User: An arginine sits among aromatic side chains on the strands of my target, a KTSC domain-containing protein from Pontibacter. What does a nanobody need to bind there?

Target: MNLNQFNRQPLEQRTDLILRHGTYLAVRYRSQYVIRLYHFNSFFAEVWFEPRRDRFVLARSLCNHTGLHPYLDQVNISDILQQ

Starting nanobody: QWQLVESGGGLVQAGGSLRLSCTASGFTVSNNDMGWYRQTAGNEREWVAFIAFNGVTGYADSVKGRFTISRDNAKNTVYLQMNSLKPEDTAVYYCATEATSRGRRARLKYYWGQGTPVTVSS

The two are predicted to dock like this:
Amino acid sequence: MNLNQFNRQPLEQRTDLILRHGTYLAVRYRSQYVIRLYHFNSFFAEVWFEPRRDRFVLARSLCNHTGLHPYLDQVNISDILQQ
Amino acid sequence: QWQLVESGGGLVQAGGSLRLSCTASGFTVSNNDMGWYRQTAGNEREWVAFIAFNGVTGYADSVKGRFTISRDNAKNTVYLQMNSLKPEDTAVYYCATEATSRGRRARLKYYWGQGTPVTVSS
């Protein structure tokens, strides 16, 4: 599944794809959200979860390095991209 | 059954220290992301610290340099060492983890401990 096919899926299906098939790389917290970074197929993706409401709120692909900056202490992005 | 039991809370003077413990059963702490949260009356729980499955740690800005999260895999326990305590640190402290639950669709389920109260008096 490429990036365009992924982006056309509804939130529930994008989340399910990432959680089942993605490689979990890193986690961060922002306000009430737990945000996890995955590598899925050939791109990075975030899954945003709201623990208090037990719901996913966002599942988004990251197309560039700007979205990866919060995770640099947890992962070597160059090594992941070369794989 | 996945369970988390916190201990080590109590009353302490400002500038003092406490060490909280979170002992897990039903799963292995080193295979999961583990976190500490705190809650004051009338407010939402706020994140304090985490130790990720890969050993990376993180802290809320309000506790950086004062609190240290660690784990003892042999005891299946996560610790929060709290130093230089301030009255603002008064809260109920919770240990938490999450797992992917199985079903027709994958989802994350959060597991919480019962909480351990911490009171820091001036």

Expert: That arginine, target Arg36, starts out salt-bridged to binder Asp33 and Glu98. All structures and binding changes here are computed predictions, not observations. Each step edits the parent, meaning the best binder so far.

User: What is the expected affinity change for aspartate 33 to tryptophan with alanine 106 to aspartate?

Expert: Besides its salt bridge, Asp33 in CDR1 touches and hydrogen-bonds to target Tyr24. Ala106 in CDR3 touches target Leu19, and its backbone bonds to target Asp16. Predicted affinity decreases. No reliable pose emerges, and the two edits' effects cannot be separated.

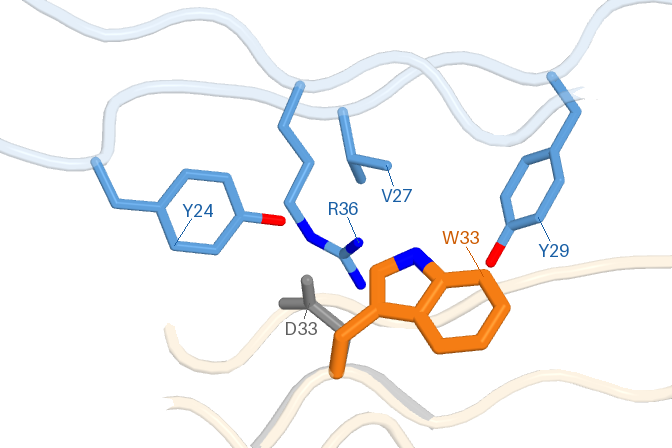
Aspartate 33 to tryptophan is overlaid on the parent's pose, with the old side chain gray, the new orange, and target Tyr24, Val27, Tyr29 and Arg36 blue. Dashes in these pictures mark polar contacts in a single prediction; a bond that most other predictions lack is treated as absent in the text.

User: How would aspartate 33 to phenylalanine alone change engagement?

Expert: This replaces the same partner of target Tyr24 and Arg36. Modelled engagement weakens, and the binder's placement is uncertain. A phenyl ring presumably cannot stand in for a charged hydrogen-bond acceptor.

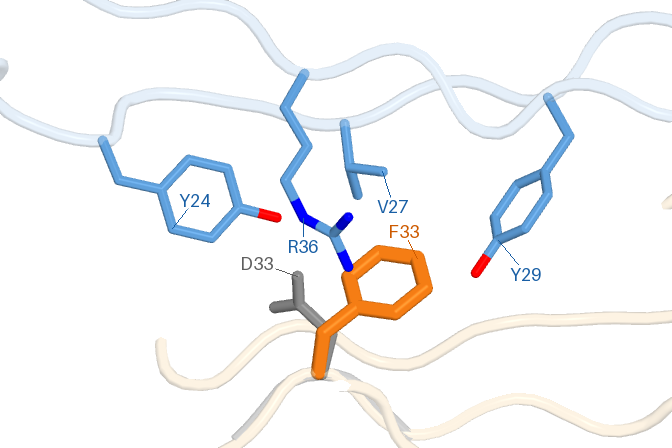
Aspartate 33 to phenylalanine is overlaid on the parent's pose beside target Tyr24 and Arg36.

User: How do phenylalanine 50 to histidine and glutamate 98 to tyrosine alter recognition?

Expert: Phe50 in CDR2 rests on target Val27 and Tyr29, while Glu98 in CDR3 pairs with target Arg36. Predicted recognition improves, making this the parent. His50 keeps target Tyr29, and Tyr98 lies against target Val34 and Arg36. Binder Phe53 gains target Leu25, while binder Arg105 leaves target Asp16. Tyrosine may cover the strands better, but neither edit can be credited alone.

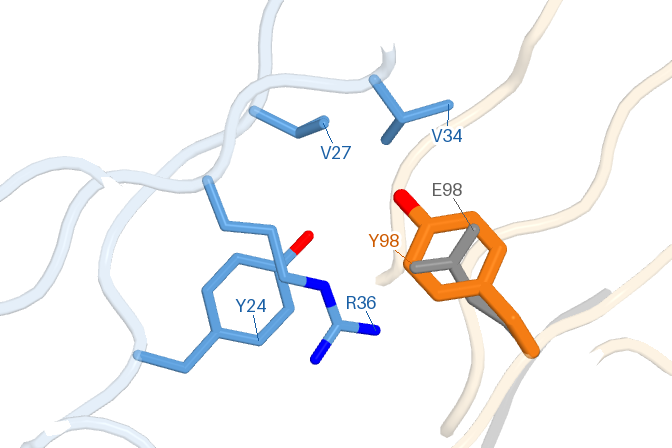
Glutamate 98 to tyrosine is shown with target Val34 and Arg36.

User: What should aspartate 33 to serine do to affinity?

Expert: Asp33 still holds target Tyr24 and Arg36 in this parent. Computed affinity falls sharply, with no dependable pose. Serine can hydrogen-bond, but probably lacks the reach and charge needed here.

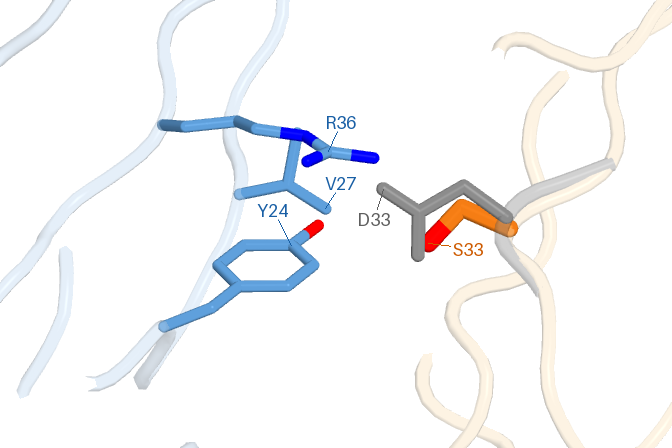
Aspartate 33 to serine is overlaid on the parent's pose near target Tyr24 and Arg36.

User: Would valine 56 to asparagine change engagement?

Expert: Val56 in CDR2 touches Gln74 on a target helix. Predicted engagement is about the same, so the parent stays. Asn56 touches the same glutamine, apparently adding nothing in this setting.

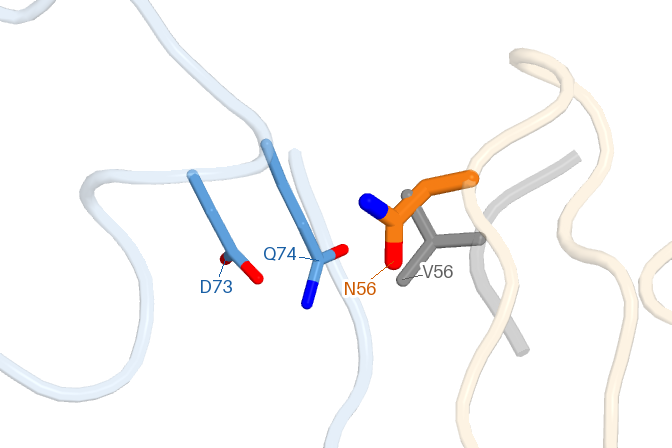
Valine 56 to asparagine is shown with target Asp73 and Gln74.

User: How does recognition respond to tyrosine 98 to tryptophan with arginine 105 to tyrosine?

Expert: Tyr98 contacts target Val34 and Arg36, and Arg105 in CDR3 salt-bridges to target Glu12 and bonds to its backbone. Modelled recognition is essentially unchanged, and neither edit is kept. Trp98 adds target Phe49, Tyr105 meets target Asp16 instead, and binder Arg102 comes near the like-charged target Arg20. Gains and losses may cancel.

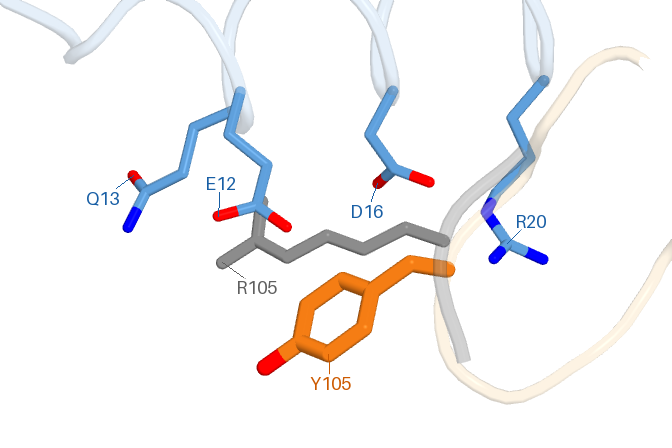
Arginine 105 to tyrosine is shown with target Glu12, Asp16 and Arg20.

User: What affinity change is expected from aspartate 33 to glutamate?

Expert: The acid facing target Tyr24 and Arg36 grows by one carbon. Predicted affinity drops steeply, and no trustworthy pose results. Since the charge is preserved, the site seems to need aspartate's exact geometry too.

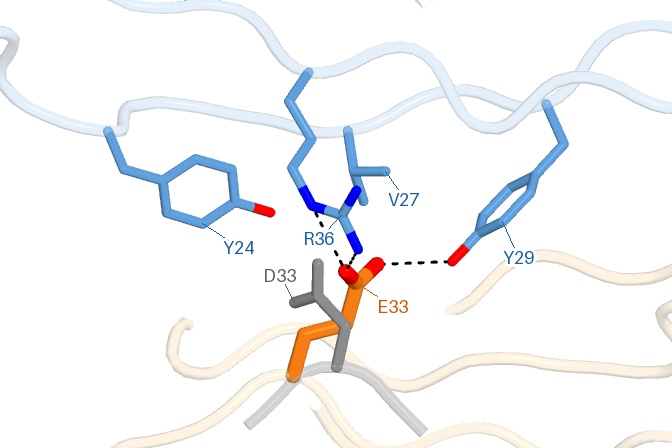
Aspartate 33 to glutamate is shown with target Tyr24 and Arg36.

User: How would histidine 50 to phenylalanine with phenylalanine 53 to alanine affect engagement?

Expert: His50 touches target Tyr29, and Phe53 in CDR2 covers target Tyr24 and Leu25. Computed engagement is much weaker, with no clear pose. The starting design accommodates Phe50, so losing the ring at 53 is the likelier cause, though this step does not isolate it.

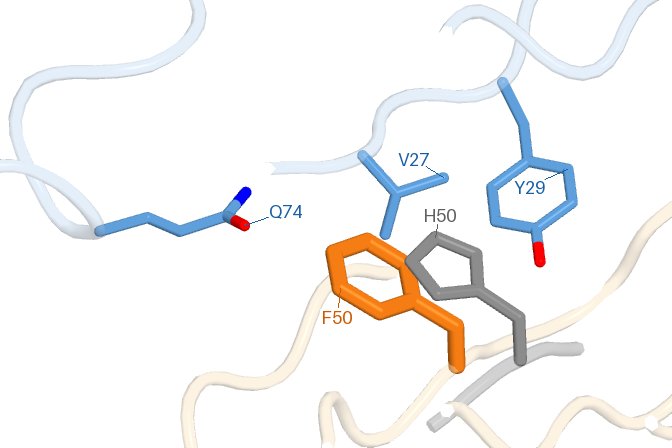
Histidine 50 to phenylalanine is shown with target Val27, Tyr29 and Gln74.

User: Does leucine 108 to tryptophan alter recognition?

Expert: Leu108 in CDR3 nestles against target Arg36, Phe49 and Phe56. Predicted recognition holds level, and leucine stays. Trp108 meets target Leu19 and Phe56. Among other shifts, binder His50 and the Val56 backbone bond to target Tyr29, while binder Tyr110 loses target Pro51. The larger ring seems to trade contacts without net benefit.

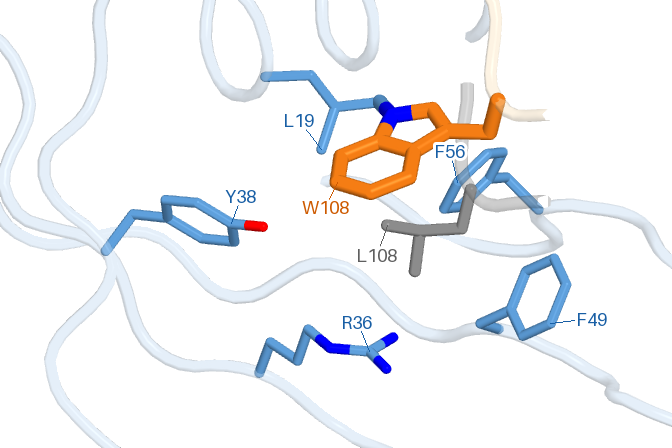
Leucine 108 to tryptophan is shown with target Leu19, Arg36, Phe49 and Phe56.

User: What happens to affinity with alanine 106 to valine?

Expert: Ala106 touches target Leu19 and bonds through its backbone to target Asp16. No change to speak of is predicted, so the parent stands. Val106 keeps the leucine contact but loses that bond, and binder Gly103 loses its backbone bond to target Arg20. Those bonds may contribute little.

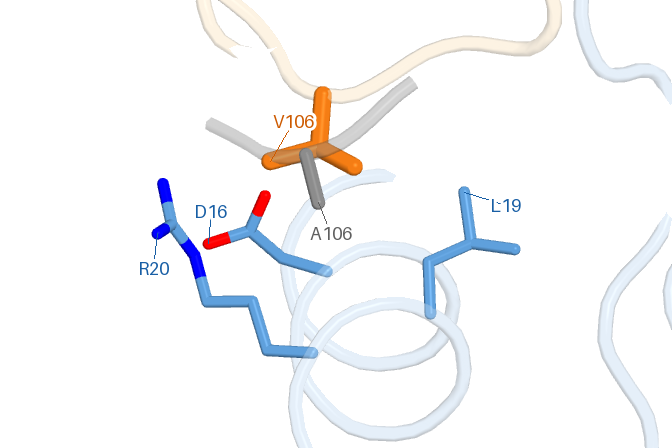
Alanine 106 to valine is shown with target Asp16, Leu19 and Arg20.

User: How would arginine 102 to tyrosine change engagement?

Expert: Arg102 in CDR3 has no consistent contact with the target. Modelled engagement strengthens, and this becomes the parent. Tyr102 lies along target Arg20 and hydrogen-bonds to the backbone of target Leu19, while binder Tyr98 gains a bond to target Tyr29. A neutral ring probably suits this helix because it can rest against arginine without charge repulsion.

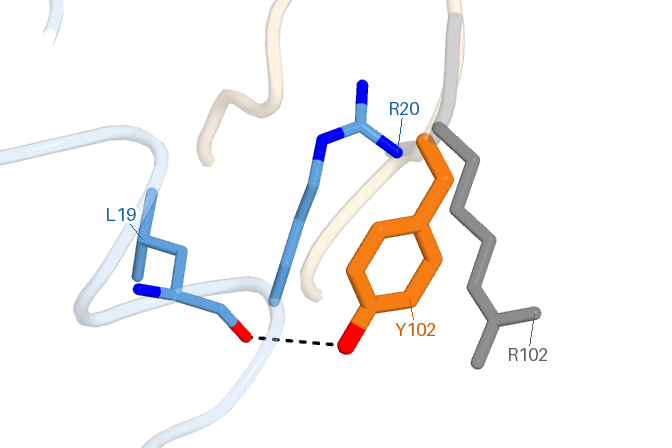
Arginine 102 to tyrosine is shown with target Leu19 and Arg20.

User: How does tyrosine 98 to tryptophan, by itself, alter recognition?

Expert: Tyr98 now bonds to target Tyr29 and touches target Val34 and Arg36. Predicted recognition worsens, so tyrosine stays. Trp98 keeps the valine contact and makes a backbone hydrogen bond with the arginine, but loses the bond to target Tyr29. That loss may explain why tryptophan costs more here than in the earlier paired edit, whose parent lacks the bond.

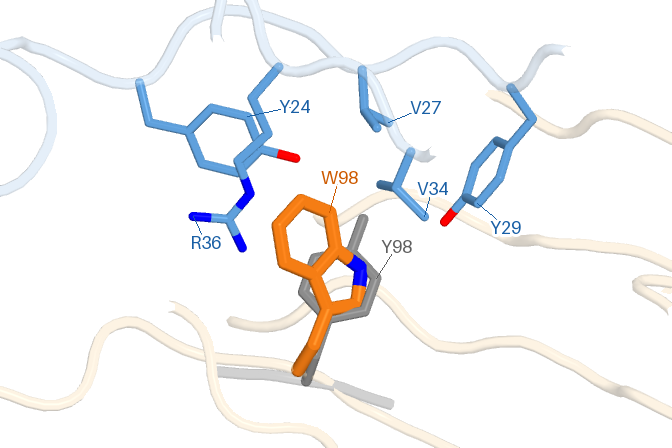
Tyrosine 98 to tryptophan is shown with target Tyr29, Val34 and Arg36.

User: What is the expected affinity change for tyrosine 110 to valine?

Expert: Tyr110 in CDR3 sits against target Phe49 and Pro51. Expected affinity is about the same, and the edit is not kept. Val110 preserves both contacts, suggesting that a smaller nonpolar group suffices. Meanwhile binder Tyr98 leaves its partners for target Pro51, and binder Glu44 and Arg45 gain polar links to target Arg53 and Arg52, respectively.

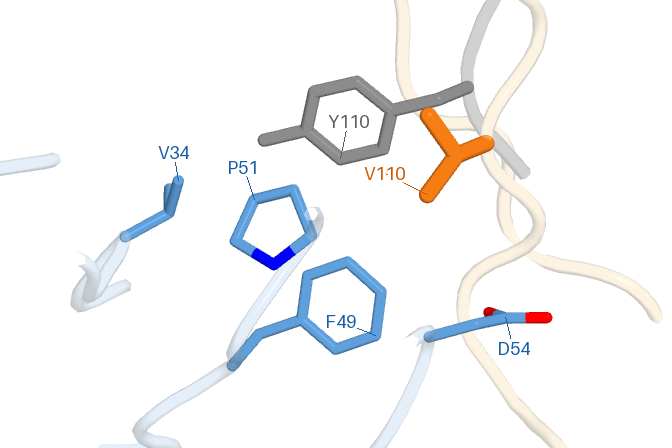
Tyrosine 110 to valine is shown with target Phe49 and Pro51.

User: How would valine 56 to asparagine change engagement in this parent?

Expert: Val56 still touches target Gln74. Predicted engagement strengthens greatly, and the edit is carried forward. Asn56 now hydrogen-bonds to that glutamine, a pairing that suits two amides. Binder Asn54 bonds to the backbone of target Leu25, and binder Tyr98 switches its bond from target Tyr29 to Arg36. Only Tyr102 distinguishes this from the earlier neutral attempt, so it may seat the binder in a way that lets these bonds form.

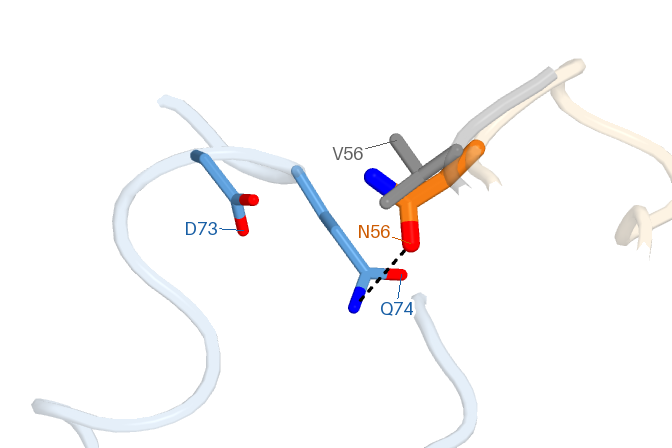
Valine 56 to asparagine is shown beside target Asp73 and Gln74.

User: What does tyrosine 110 to asparagine do to recognition?

Expert: Tyr110 covers target Phe49 and Pro51. Computed recognition is far worse. The pose shifts, Asn110 bonds to target Asp54 instead, and binder Asn54, Tyr98 and Tyr102 lose their hydrogen bonds. Given that valine is tolerated, nonpolar coverage is probably what this position supplies.

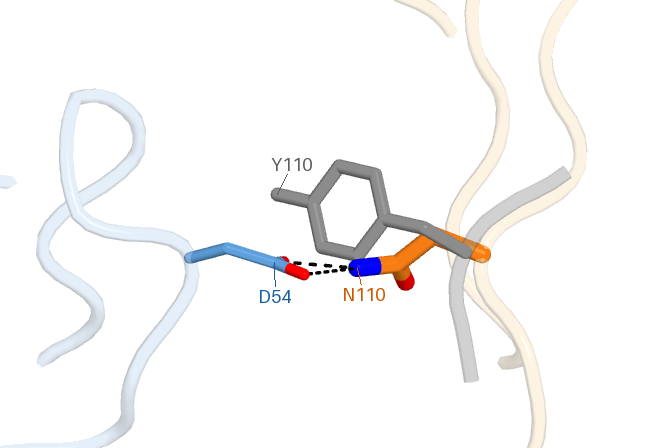
Tyrosine 110 to asparagine is shown near target Asp54, with the parent overlaid on the new pose.

User: Should tyrosine 102 to phenylalanine change affinity?

Expert: Tyr102 touches target Leu19 and Arg20 and bonds to the leucine's backbone. Predicted affinity hardly moves, and tyrosine stays. Phe102 touches both residues without the bond, so the ring appears to matter more than the hydroxyl.

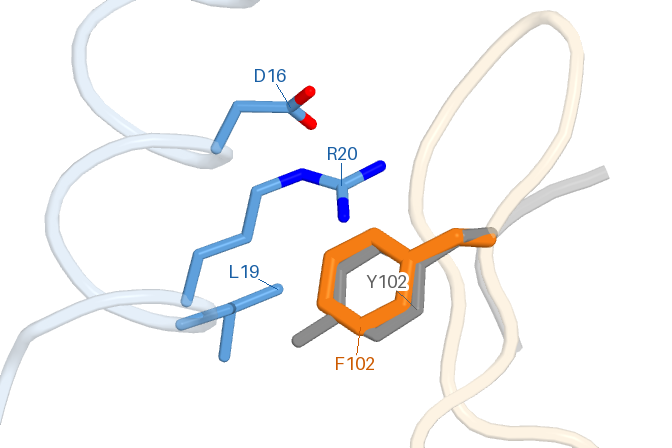
Tyrosine 102 to phenylalanine is shown with target Leu19 and Arg20.

User: How would phenylalanine 53 to glutamine with tyrosine 110 to aspartate change engagement?

Expert: Phe53 rests on target Tyr24 and Leu25, and Tyr110 on target Phe49 and Pro51. Modelled engagement weakens severely, leaving the pose unresolved. Both edits put polar groups where nonpolar surfaces meet, a plausible cause, though their shares are unknown.

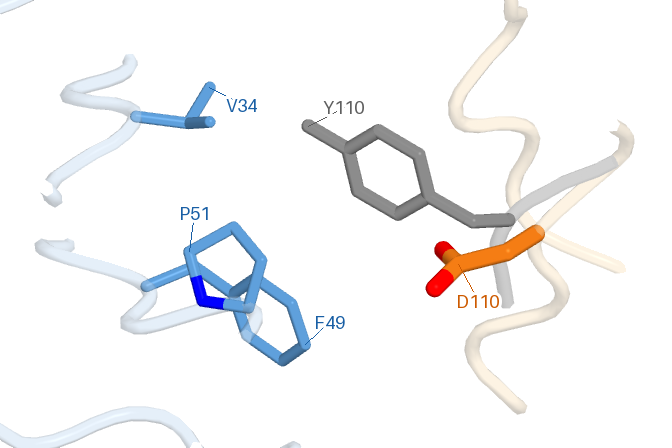
Tyrosine 110 to aspartate is overlaid on the parent's pose near target Val34, Phe49 and Pro51.

User: How do tyrosine 102 to proline and leucine 108 to phenylalanine alter recognition?

Expert: Tyr102 engages target Leu19 and Arg20, while Leu108 now fits among target Val34, Arg36, Phe49 and Phe56. Predicted recognition is much poorer. Pro102 keeps its neighbours but loses the hydrogen bond, Phe108 misses target Val34, and binder Ala106 and Arg107 lose contacts. Either proline's rigidity or phenylalanine's shape could be disturbing CDR3.

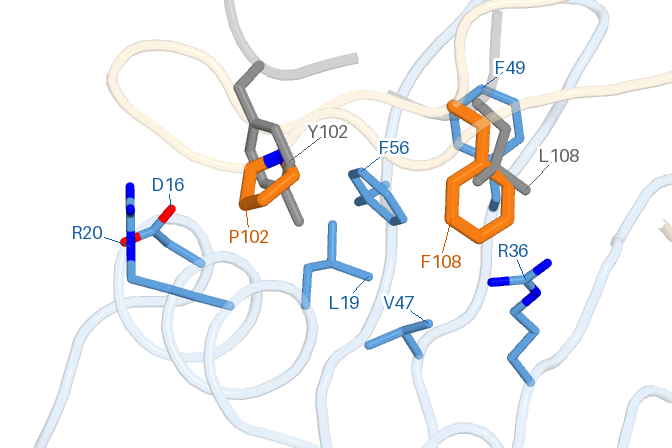
Tyrosine 102 to proline and leucine 108 to phenylalanine are shown with target Leu19, Arg20, Arg36, Phe49 and Phe56.

User: What affinity change is expected for leucine 108 to methionine?

Expert: Leu108 occupies that same cluster around target Val34 and Arg36. A large decrease is predicted. Met108 misses the valine, and the arginine loses its salt bridge to binder Asp33 and its hydrogen bond to binder Tyr98, although other contacts appear. Leucine may help position the arginine in this parent, a role that could depend on context, since an earlier parent tolerates tryptophan.

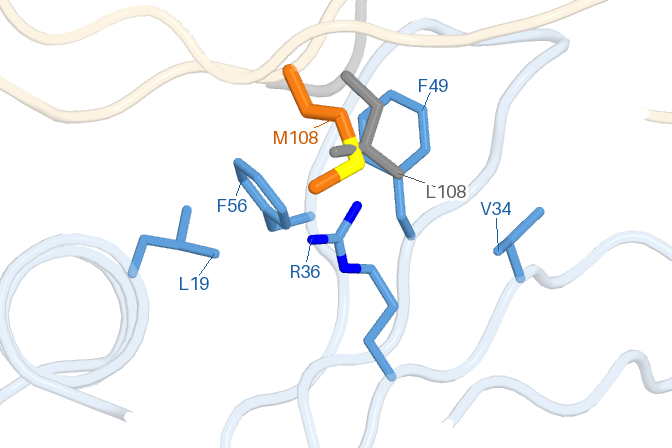
Leucine 108 to methionine is shown with target Val34, Arg36, Phe49 and Phe56.

User: Which design is best overall?

Expert: It combines phenylalanine 50 to histidine, valine 56 to asparagine, glutamate 98 to tyrosine and arginine 102 to tyrosine. Its predicted binding is far better than the starting nanobody's, and its interface is modelled with confidence.

Final nanobody: QWQLVESGGGLVQAGGSLRLSCTASGFTVSNNDMGWYRQTAGNEREWVAHIAFNGNTGYADSVKGRFTISRDNAKNTVYLQMNSLKPEDTAVYYCATYATSYGRRARLKYYWGQGTPVTVSS

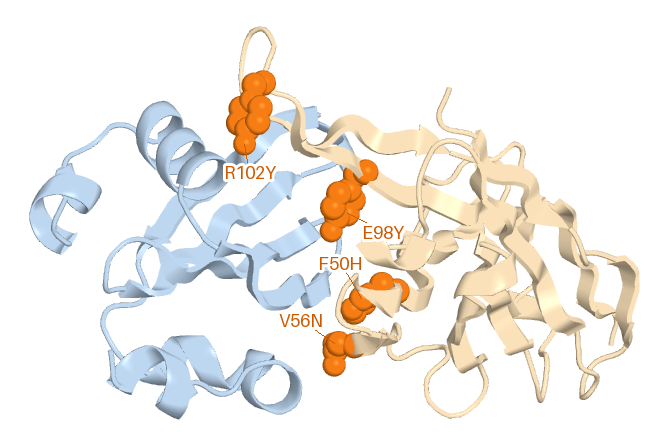
The final complex shows the target in pale blue, the binder in pale orange, and side chains that differ from the start as orange spheres.

User: So what does this target want from a binder?

Expert: The predictions favor surrounding target Arg36 with aspartate at binder position 33, tyrosine at 98 and leucine at 108. They also favor an aromatic ring at 102 against target Leu19 and Arg20, and nonpolar surface at 110 against target Phe49 and Pro51. Asparagine at 56, facing target Gln74, helps once binder Tyr102 is present. Phenylalanine at 53 over target Tyr24 and Leu25 looks worth keeping, though its evidence, like that for histidine at 50, comes only from paired edits.

They argue against replacing binder Asp33, even with glutamate, against small polar or acidic residues at 110, and against methionine at 108 or tryptophan as a lone edit at 98.